The target is UPF0235 protein ASD58_24225 from Burkholderiales: MSRSWCSPLPGGVRLAVQIQPNAKKTEVVGVLDDALKIKLAAQPIEGKANEALVKWLAGALGVSRSAVTLTHGQTNKKKLLEVTGVTLDDVGRLLNRSISV

The starting binder is an antibody Fv: VH: DVQLQESGPSLVKPSQTLSLTCSVTGDSRISNEWSWIRKFPGNRLEYMGFVDYGGDADYNPSLKSRISITRDTSKNQYYLDLNSVTTEDTATYYCANVLLEYWGQGTLVTVSA VL: DIVLTQSPATLSVTPGNSVSLSCRASQSVSKYLHWYQQKSHESPRLLIKYASKLESGIPSRFSGSGSGTDFTLSINSVETEDFGMYFCQQSLSDITTFGGGTKLEIK

In silico complex, binder last:
């Protein structure tokens, strides 16, 4: 069930993401436990991982970094984010295509 | 819209376990992360803990030895168990999403002999 | 734990006047500070998120400001429906904390 990793908001979407830091390359690896699983090329230092995640998502979704807000899980691998200026279809197309469906 | 409703006993005896259920209805795509909060007499709010989208829970350290938060996603229900209650656990108990945007109406639980 | 200290504990105001409520954090919470209103026999209601973003459906007479450790909720031209409790809440930590509250009451 992949529908629970993103949901609509006025003017954007909410994302559930699980990160795996200390990867060589940042990439989406699948949907697990109702979250988008991302290997993240960042040290497992909380501030650095969070900055890298926000930067990568902004680039992947074609929005500014200010459009991406980490809303929960600042110190946790399991994170919630809000992104303005995109639709559910945008997110599915831009992030989900690397996921086997 | 998302609606939350707390249910459970309104009176619990000291040393017993307080067990509450949160039932969630409505359209919430990221409804897998839910919290319990309580409000003591005198208007102090205390965040008790949450269960995340993977089913793992994290708790306020002040409660960690006594608290359990669990879920049944097939029923869209979330549970609070608080063991070994005392009169100091008398409070209004709320469930809410983890971002604290949607709150139940609250249920008063009185702990007395 | 991050302690939030709200002041004053009680604020008396005549409807039509403006007020400011203070919340001070024991350490920086960046912009992860939110404001709630709770009237008697009701659940808390989110007013302001991320220090200054007005929640949908909340009247524009409410505004928030601050960053780091010092935060203010302002109510321009208080209306009779605004009386009640106001709480700040920080979400920098996953086990969040609330301030002790400010009671806004009619003068």
């Amino acid at each position: 069930m992949s529908r629970s990793w993103c949901s609509p908001l006025p003017g954007g979407v909410r994302l559930a993401v699980q990160i795996q830091p200390n990867a060589k390359k940042t990439e989406v690896v699948g949907v697990l436990d109702d979250a988008l699983k991302i290997k993240l090329a960042a040290q497992p230092i909380e501030g650095k991982a969070n900055e890298a995640l926000v930067k990568w998502l902004a680039g992947a979704l074609g929005v500014s970094r200010s459009a991406v807000t980490l809303t929960h899980g600042q110190t946790n691998k399991k994170k919630l984010l809000e992104v303005t200026g995109v639709t559910l279809d945008d997110v599915g197309r831009l992030l989900n295509r690397s996921i086997s469906v | 819209d998302v609606q939350l409703q707390e249910s459970g006993p309104s009176l619990v005896k000291p040393s017993q376990t307080l067990s509450l259920t949160c039932s969630v209805t409505g359209d919430s795509r990221i409804s897998n992360e839910w919290s319990w909060i309580r409000k003591f007499p005198g208007n102090r709010l205390e965040y008790m803990g949450f269960v995340d989208y993977g089913g793992d829970a994290d708790y306020n350290p002040s409660l960690k030895s006594r608290i359990s938060i669990t879920r049944d996603t097939s029923k869209n229900q979330y549970y609070l168990d608080l063991n070994s209650v005392t009169t100091e656990d008398t409070a209004t108990y709320y469930c809410a999403n983890v971002l604290l945007e949607y709150w139940g109406q609250g249920t008063l639980v009185t702990v007395s002999a | 734990d991050i302690v939030l200290t709200q002041s004053p504990a009680t604020l008396s105001v005549t409807p039509g006047n403006s007020v400011s409520l203070s919340c001070r954090a024991s350490q920086s919470v960046s912009k992860y500070l939110h404001w709630y209103q709770q009237k008697s026999h009701e659940s808390p209601r989110l007013l302001i998120k991320y220090a200054s973003k007005l929640e949908s459906g909340i009247p524009s007479r409410f505004s928030g400001s601050g960053s780091g450790t010092d935060f203010t909720l302002s109510i321009n031209s208080v209306e009779t429906e605004d009386f009640g409790m106001y709480f700040c809440q920080q979400s920098l930590s996953d086990i969040t904390t609330f301030g002790g509250g400010t009671k806004l009451e009619i003068k």

The site spans several target strands and their adjoining loops. It mixes hydrophobic residues (Leu9, Ala16, Ala35, Leu80) with charged ones (Arg14, Lys78, Glu82) and includes the stretch from Thr69 to Gln74.

Numbering is sequential along each chain. Binder residues are marked heavy or light, and all others are the target's. Each round mutates the reference, the best design so far. All structures and outcomes are computed predictions, untested by experiment.

## Round 1

Problem: Heavy Phe50 and heavy Val98 rest against His72, and light Tyr50 against Thr69 and Thr71. Do heavy Phe50Leu, heavy Val98Ile and light Tyr50His leave predicted affinity intact?

Solution: No, it drops. The variant cannot be placed reliably, but the smaller replacements for the aromatics may cover this stretch less well.

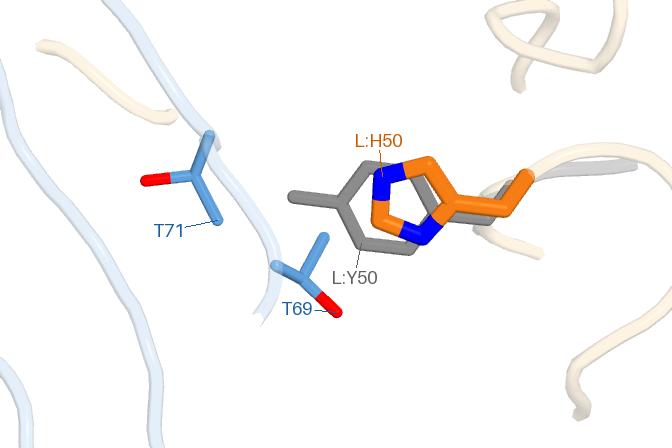
Light Tyr50His is overlaid on the reference pose near Thr69 and Thr71, with the old side chain gray, the new orange and target residues blue. The close-ups each come from a single predicted structure, whose polar contacts are dashed; the discussion ignores those that don't recur across predictions.

## Round 2

Problem: Heavy Asp52 forms a salt bridge with Lys78, and light Ser91 grazes Gln74. Say whether heavy Asp52Tyr with light Ser91Thr raises predicted binding.

Solution: It doesn't; it lowers it. The new contacts are uncertain, though tyrosine lacks the charge that pairs with Lys78.

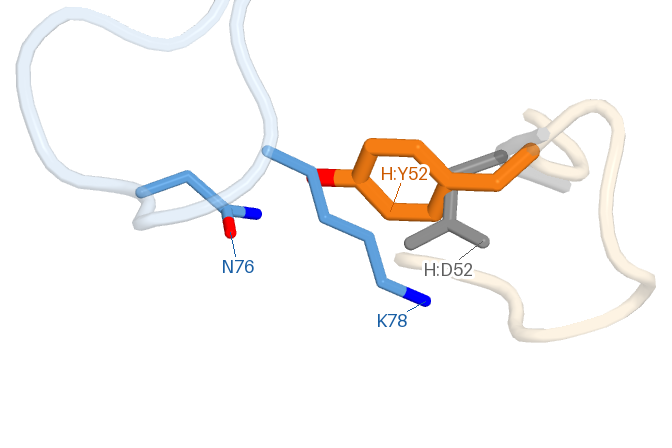
Heavy Asp52Tyr is overlaid on the reference pose near Asn76 and Lys78.

## Round 3

Problem: Heavy Ile30 touches Arg14, and heavy Leu99 lies against Arg14, Thr71 and Leu80. Might heavy Ile30Thr with heavy Leu99Pro be expected to weaken binding?

Solution: Yes, poorer binding is expected, with no dependable pose. Both mutations trim hydrophobic surface, and proline may also distort CDR-H3.

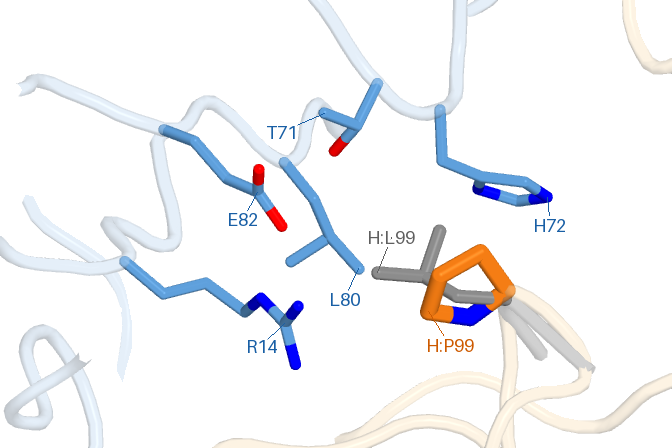
Heavy Leu99Pro is overlaid on the reference pose near Arg14, Thr71 and Leu80.

## Round 4

Problem: Heavy Tyr53 sits against Ala16, Ala35 and Lys78 and hydrogen-bonds to the backbone of Val17 and Lys79. Heavy Gly54 skims Asp33 and Lys78, while heavy Leu99 meets Arg14, Thr71 and Leu80. Where does a variant with heavy Tyr53Leu, Gly54Asn and Leu99Pro stand in predicted binding?

Solution: Behind the reference. Its placement is unclear, but leucine's side chain cannot hydrogen-bond, and the proline may contribute again.

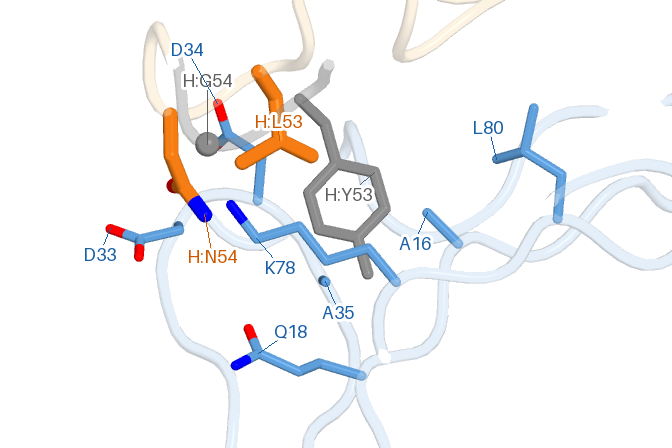
Heavy Tyr53Leu and Gly54Asn are overlaid on the reference pose near Ala16, Asp33, Ala35 and Lys78.

## Round 5

Problem: Heavy Ile30 touches Arg14, and heavy Glu33 touches Leu80. Light Tyr32 hydrogen-bonds to Gln74 and the Leu70 backbone. What is the net effect of heavy Ile30Thr, heavy Glu33Trp and light Tyr32Arg?

Solution: A large gain in predicted binding, making this the reference. Heavy Thr30 meets Ser4, and heavy Trp33 spreads across His72, Lys78, Lys79 and Leu80. Light Arg32 keeps only the Leu70 bond. The broad indole ring may help, but no mutation is tested alone.

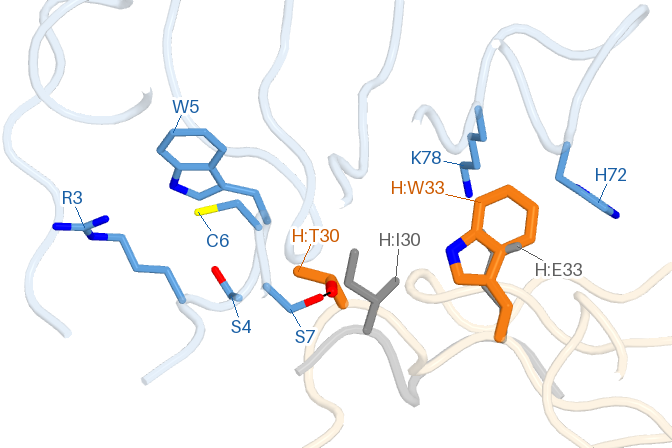
Heavy Ile30Thr and Glu33Trp appear with Ser4, His72 and Lys78.

## Round 6

Problem: Heavy Trp33 covers His72 and Lys78 through Leu80. Heavy Glu101 pairs with Arg14 but lies near the like-charged Glu82. Does heavy Trp33Glu with heavy Glu101Tyr reduce predicted affinity?

Solution: No, it raises it, and both mutations carry forward. Heavy Glu33 touches Leu80 and takes over the Arg14 salt bridge. Heavy Tyr101 lies against Leu9, Pro10 and Glu82, and both it and light Tyr50 hydrogen-bond to Glu82. Replacing repulsion with hydrogen bonds, while Arg14 keeps a partner, plausibly explains the gain.

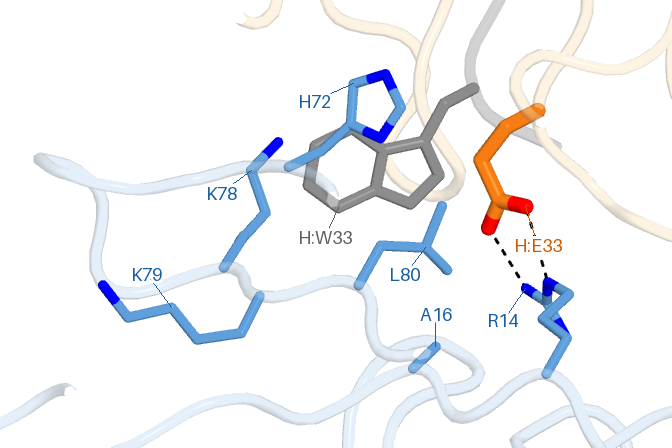
Heavy Trp33Glu appears with Arg14, His72, Lys78 and Leu80.

## Round 7

Problem: Heavy Tyr53 bonds to the backbone of Val17 and Lys79, heavy Tyr101 to Glu82, and light Arg32 to the Leu70 backbone. Does predicted affinity survive heavy Tyr53Trp, heavy Tyr101Phe and light Arg32Asn?

Solution: No, it falls sharply, and no trustworthy complex emerges. Both tyrosine hydroxyls disappear, and asparagine may be too short to reach Leu70.

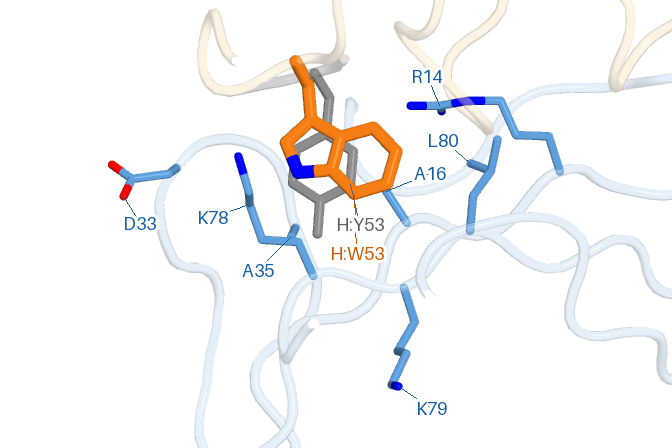
Heavy Tyr53Trp is overlaid on the reference pose near Ala16, Ala35 and Lys79.

## Round 8

Problem: Heavy Arg29 brushes Arg3 and Ser7, and heavy Tyr102 brushes Pro8, Leu9 and Pro10. Say whether heavy Arg29Lys with heavy Tyr102Leu raises predicted binding.

Solution: It doesn't; it lowers it greatly. The pose is uncertain, and such faint contacts do not explain the loss.

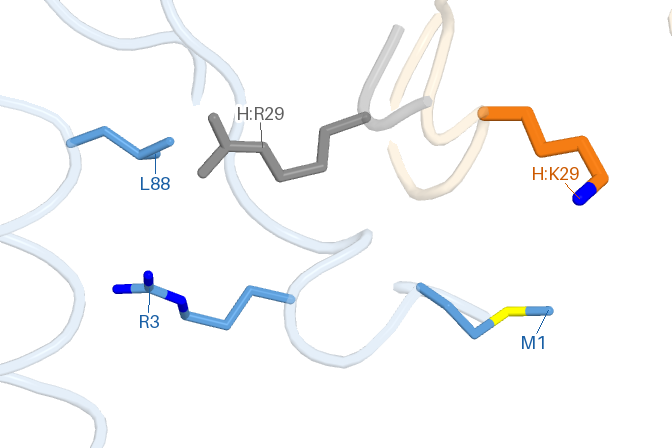
Heavy Arg29Lys is overlaid on the reference pose near Met1, Arg3 and Leu88.

## Round 9

Problem: Heavy Leu99 now contacts Leu9 and Thr71. Light Asp94 touches His72 and bonds to the Gly73 backbone, while light Ser93 has no regular partner. Might heavy Leu99Pro, light Ser93Thr and light Asp94Ser weaken binding?

Solution: Yes, far poorer binding is expected. Without a settled structure, lost leucine packing and a disrupted Gly73 bond are only candidate causes.

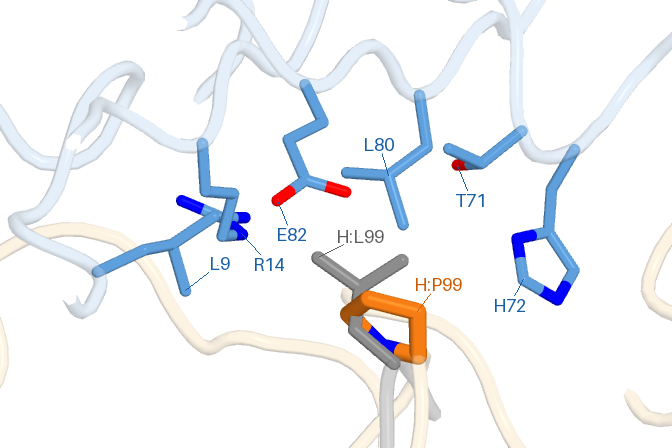
Heavy Leu99Pro is overlaid on the reference pose near Leu9, Thr71 and Leu80.

## Round 10

Problem: Heavy Asn32 grazes Ser4, Arg14 and Asp34, and light Arg32 bonds to the Leu70 backbone. Where do heavy Asn32Lys and light Arg32Asn put predicted binding?

Solution: Far behind the reference, with the geometry unresolved. Lysine may repel Arg14, and the shorter asparagine may give up Leu70.

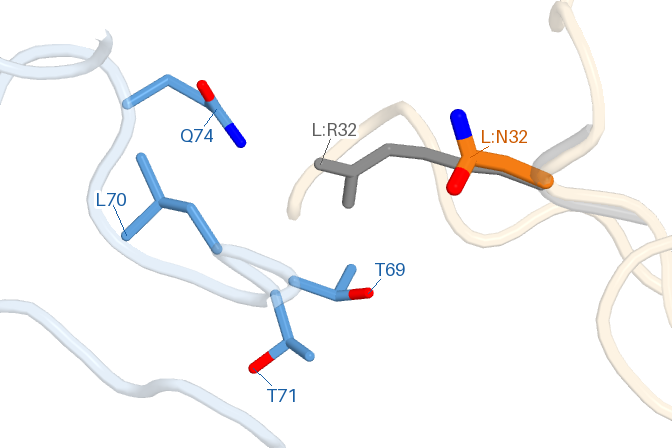
Light Arg32Asn is overlaid on the reference pose near Leu70 and Gln74.

## Round 11

Problem: Heavy Asp27 has no lasting contact, heavy Tyr53 nestles by Ala16 and Ala35, and light framework residue Lys49 skims Glu82. What is the net effect of heavy Asp27Glu, heavy Tyr53Asn and light Lys49Gly?

Solution: A large predicted loss, with no reliable placement. Asparagine probably cannot fill the tyrosine's space, and glycine may loosen the framework.

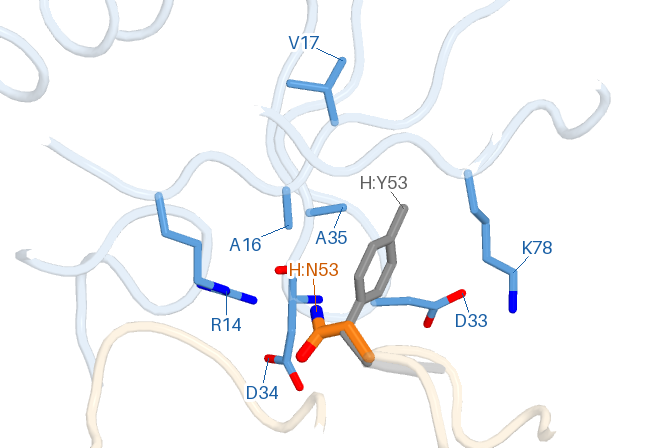
Heavy Tyr53Asn is overlaid on the reference pose near Ala16, Val17 and Ala35.

## Round 12

Problem: Heavy Tyr101 covers Leu9 and Pro10 and bonds to Glu82. Light Lys53 lightly touches Ser66 and Thr84. Does heavy Tyr101Phe with light Lys53Tyr reduce predicted affinity?

Solution: Yes, severely, leaving the pose in doubt. Phenylalanine keeps the ring but lacks the hydroxyl, suggesting that the Glu82 bond matters, although the light mutation could also be responsible.

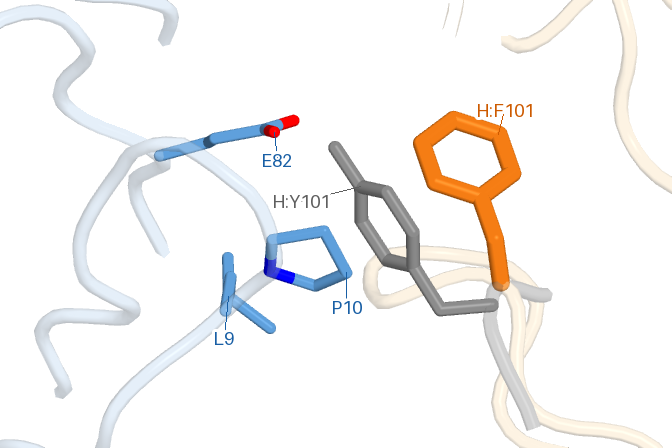
Heavy Tyr101Phe is overlaid on the reference pose near Leu9, Pro10 and Glu82.

## Round 13

Problem: Heavy Glu33 pairs with Arg14 and touches Leu80, while heavy Leu99 contacts Leu9 and Thr71. Do heavy Glu33Phe and Leu99Pro leave predicted affinity intact?

Solution: No, it drops, and the pose shifts. Heavy Phe33 meets His72, Lys78 and Leu80, but heavy Pro99 only grazes Thr71 and Glu82. Heavy Tyr101 leaves Leu9 and Pro10, and light Tyr50 loses its Glu82 bond. These losses and the missing salt bridge apparently outweigh new bonds from heavy Ser31 to Ser4.

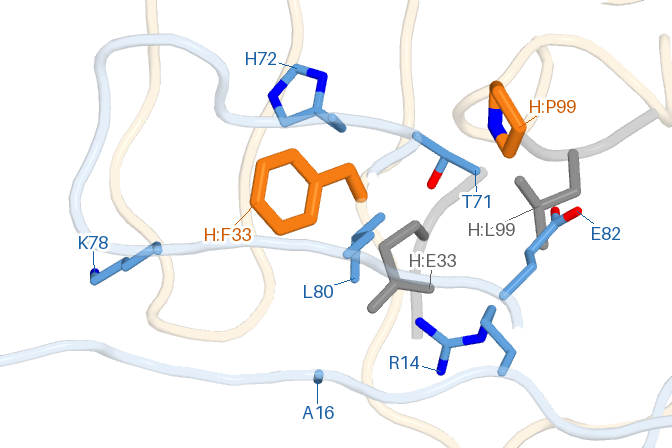
Heavy Glu33Phe and Leu99Pro appear with Arg14, Thr71, His72 and Leu80.

## Round 14

Problem: Light Tyr50 touches Thr69 and bonds to Glu82, and light Asp94 touches His72 and bonds to the Gly73 backbone. Heavy Asp27 has no stable partner. Say whether heavy Asp27Ser, light Tyr50Thr and light Asp94Phe raise predicted binding.

Solution: They don't; they lower it steeply. Neither heavy Ser27 nor light Thr50 holds a contact, while light Phe94 lies along His72, Gly73 and Gln74. Its added packing seemingly cannot repay the lost hydrogen bonds.

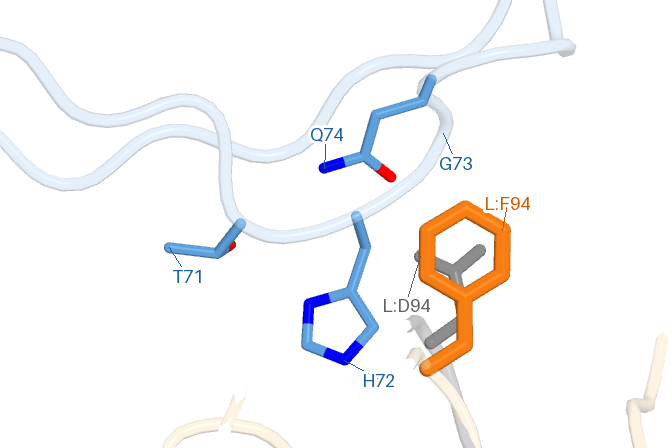
Light Asp94Phe appears with His72, Gly73 and Gln74.

## Round 15

Problem: Heavy Asp56 forms a salt bridge with Lys78, and light Asp94 bonds to the Gly73 backbone. Might heavy Asp56His with light Asp94Tyr bind more poorly?

Solution: Yes, much poorer binding is expected. No convincing arrangement is found, but both mutations remove carboxylates that probably help position the binder.

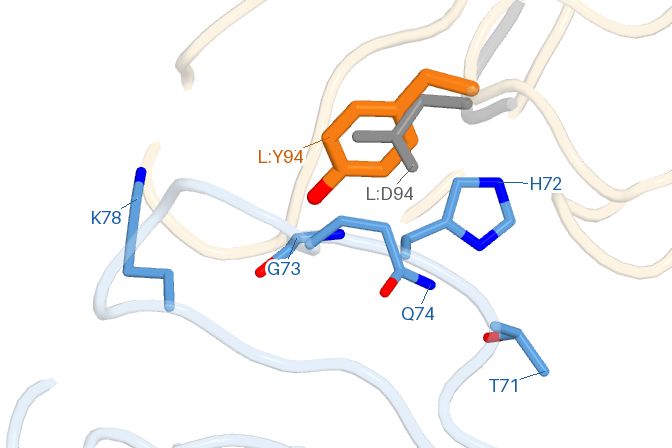
Light Asp94Tyr is overlaid on the reference pose near His72 and Gly73.

## Round 16

Problem: Heavy Arg29 brushes Arg3 and Ser7, heavy Val98 touches His72, and light Arg32 bonds to the Leu70 backbone. Where does a variant with heavy Arg29Asn, heavy Val98Leu and light Arg32Ser stand?

Solution: Far behind the reference in predicted binding. Its contacts cannot be assigned, but serine may fall short of Leu70, and leucine may crowd His72.

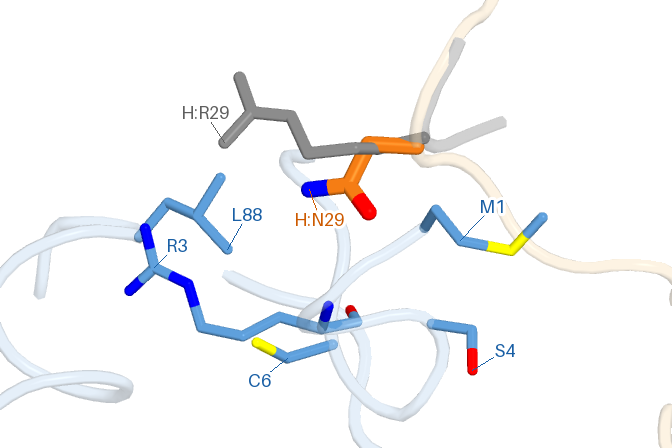
Heavy Arg29Asn is overlaid on the reference pose near Arg3 and Ser4.

## Round 17

Problem: Heavy Thr30 and light Val29 make no consistent contact, and light Leu92 skims Gln74. What is the net effect of heavy Thr30Ile, light Val29Ile and light Leu92Lys?

Solution: A net gain in predicted binding, so this becomes the reference. Heavy Ile30 hydrogen-bonds through its backbone to Ser7. Light Ile29 still lacks a partner, and light Lys92 only skims Gln74. Isoleucine may help position its loop, but the contacts leave the cause open.

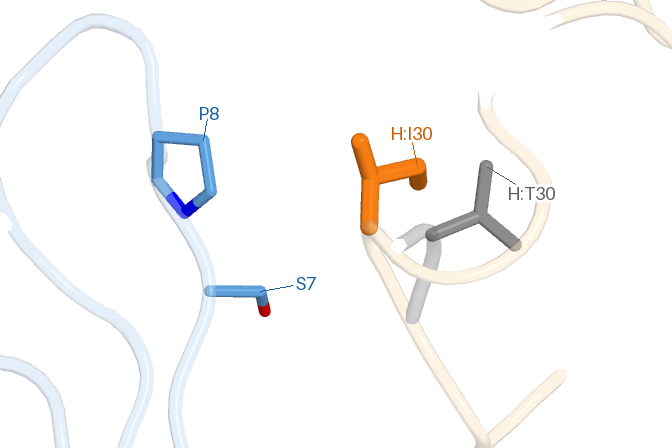
Heavy Thr30Ile appears with Ser7 and Pro8.

## Round 18

Problem: Heavy Asp52 pairs with Lys78, heavy Tyr102 rests on Pro10, and light Asp94 bonds to the Gly73 backbone. Do heavy Asp52Val, heavy Tyr102Pro and light Asp94Asn reduce predicted affinity?

Solution: Yes, greatly, and the binding mode is unclear. Losing the negative charges may hurt, as may a proline constraining CDR-H3.

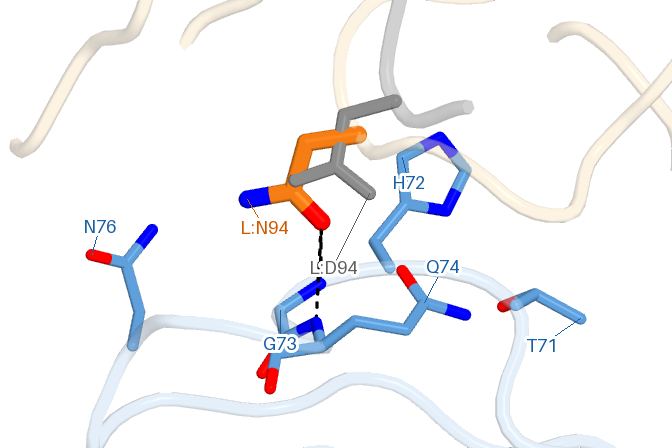
Light Asp94Asn appears with His72, Gly73 and Gln74.

## What the predictions favor

The best design comes from round 17: VH: DVQLQESGPSLVKPSQTLSLTCSVTGDSRISNEWSWIRKFPGNRLEYMGFVDYGGDADYNPSLKSRISITRDTSKNQYYLDLNSVTTEDTATYYCANVLLYYWGQGTLVTVSA VL: DIVLTQSPATLSVTPGNSVSLSCRASQSISKRLHWYQQKSHESPRLLIKYASKLESGIPSRFSGSGSGTDFTLSINSVETEDFGMYFCQQSKSDITTFGGGTKLEIK

It is predicted to bind far better than the start, with a confidently modelled interface. Heavy positions 30 and 33 have reverted, leaving heavy Glu101Tyr and light Val29Ile, Tyr32Arg and Leu92Lys.

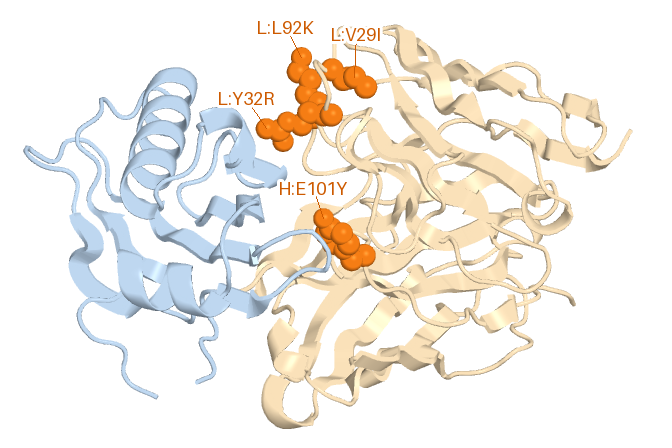
The final complex shows the target in pale blue and the binder in pale orange, with side chains that differ from the start as orange spheres.

Because every round combines mutations, preferences at single positions remain inferences. The predictions favor acids facing the target's basic residues: heavy Glu33 for Arg14, and heavy Asp52 and heavy Asp56 for Lys78. Beside Glu82 they favor neutral rings that can hydrogen-bond, as heavy Tyr101 and light Tyr50 do.

They also favor side chains that reach the target's backbone: heavy Tyr53 at Val17 and Lys79, light Arg32 at Leu70, and light Asp94 at Gly73. Hydrophobic packing completes the interface, with heavy Phe50 and heavy Val98 on His72, and heavy Leu99 on Leu9, Thr71 and Leu80.

The predictions argue against proline in CDR-H3, an acid beside Glu82, short side chains at light position 32, and trading these polar contacts for bulk alone.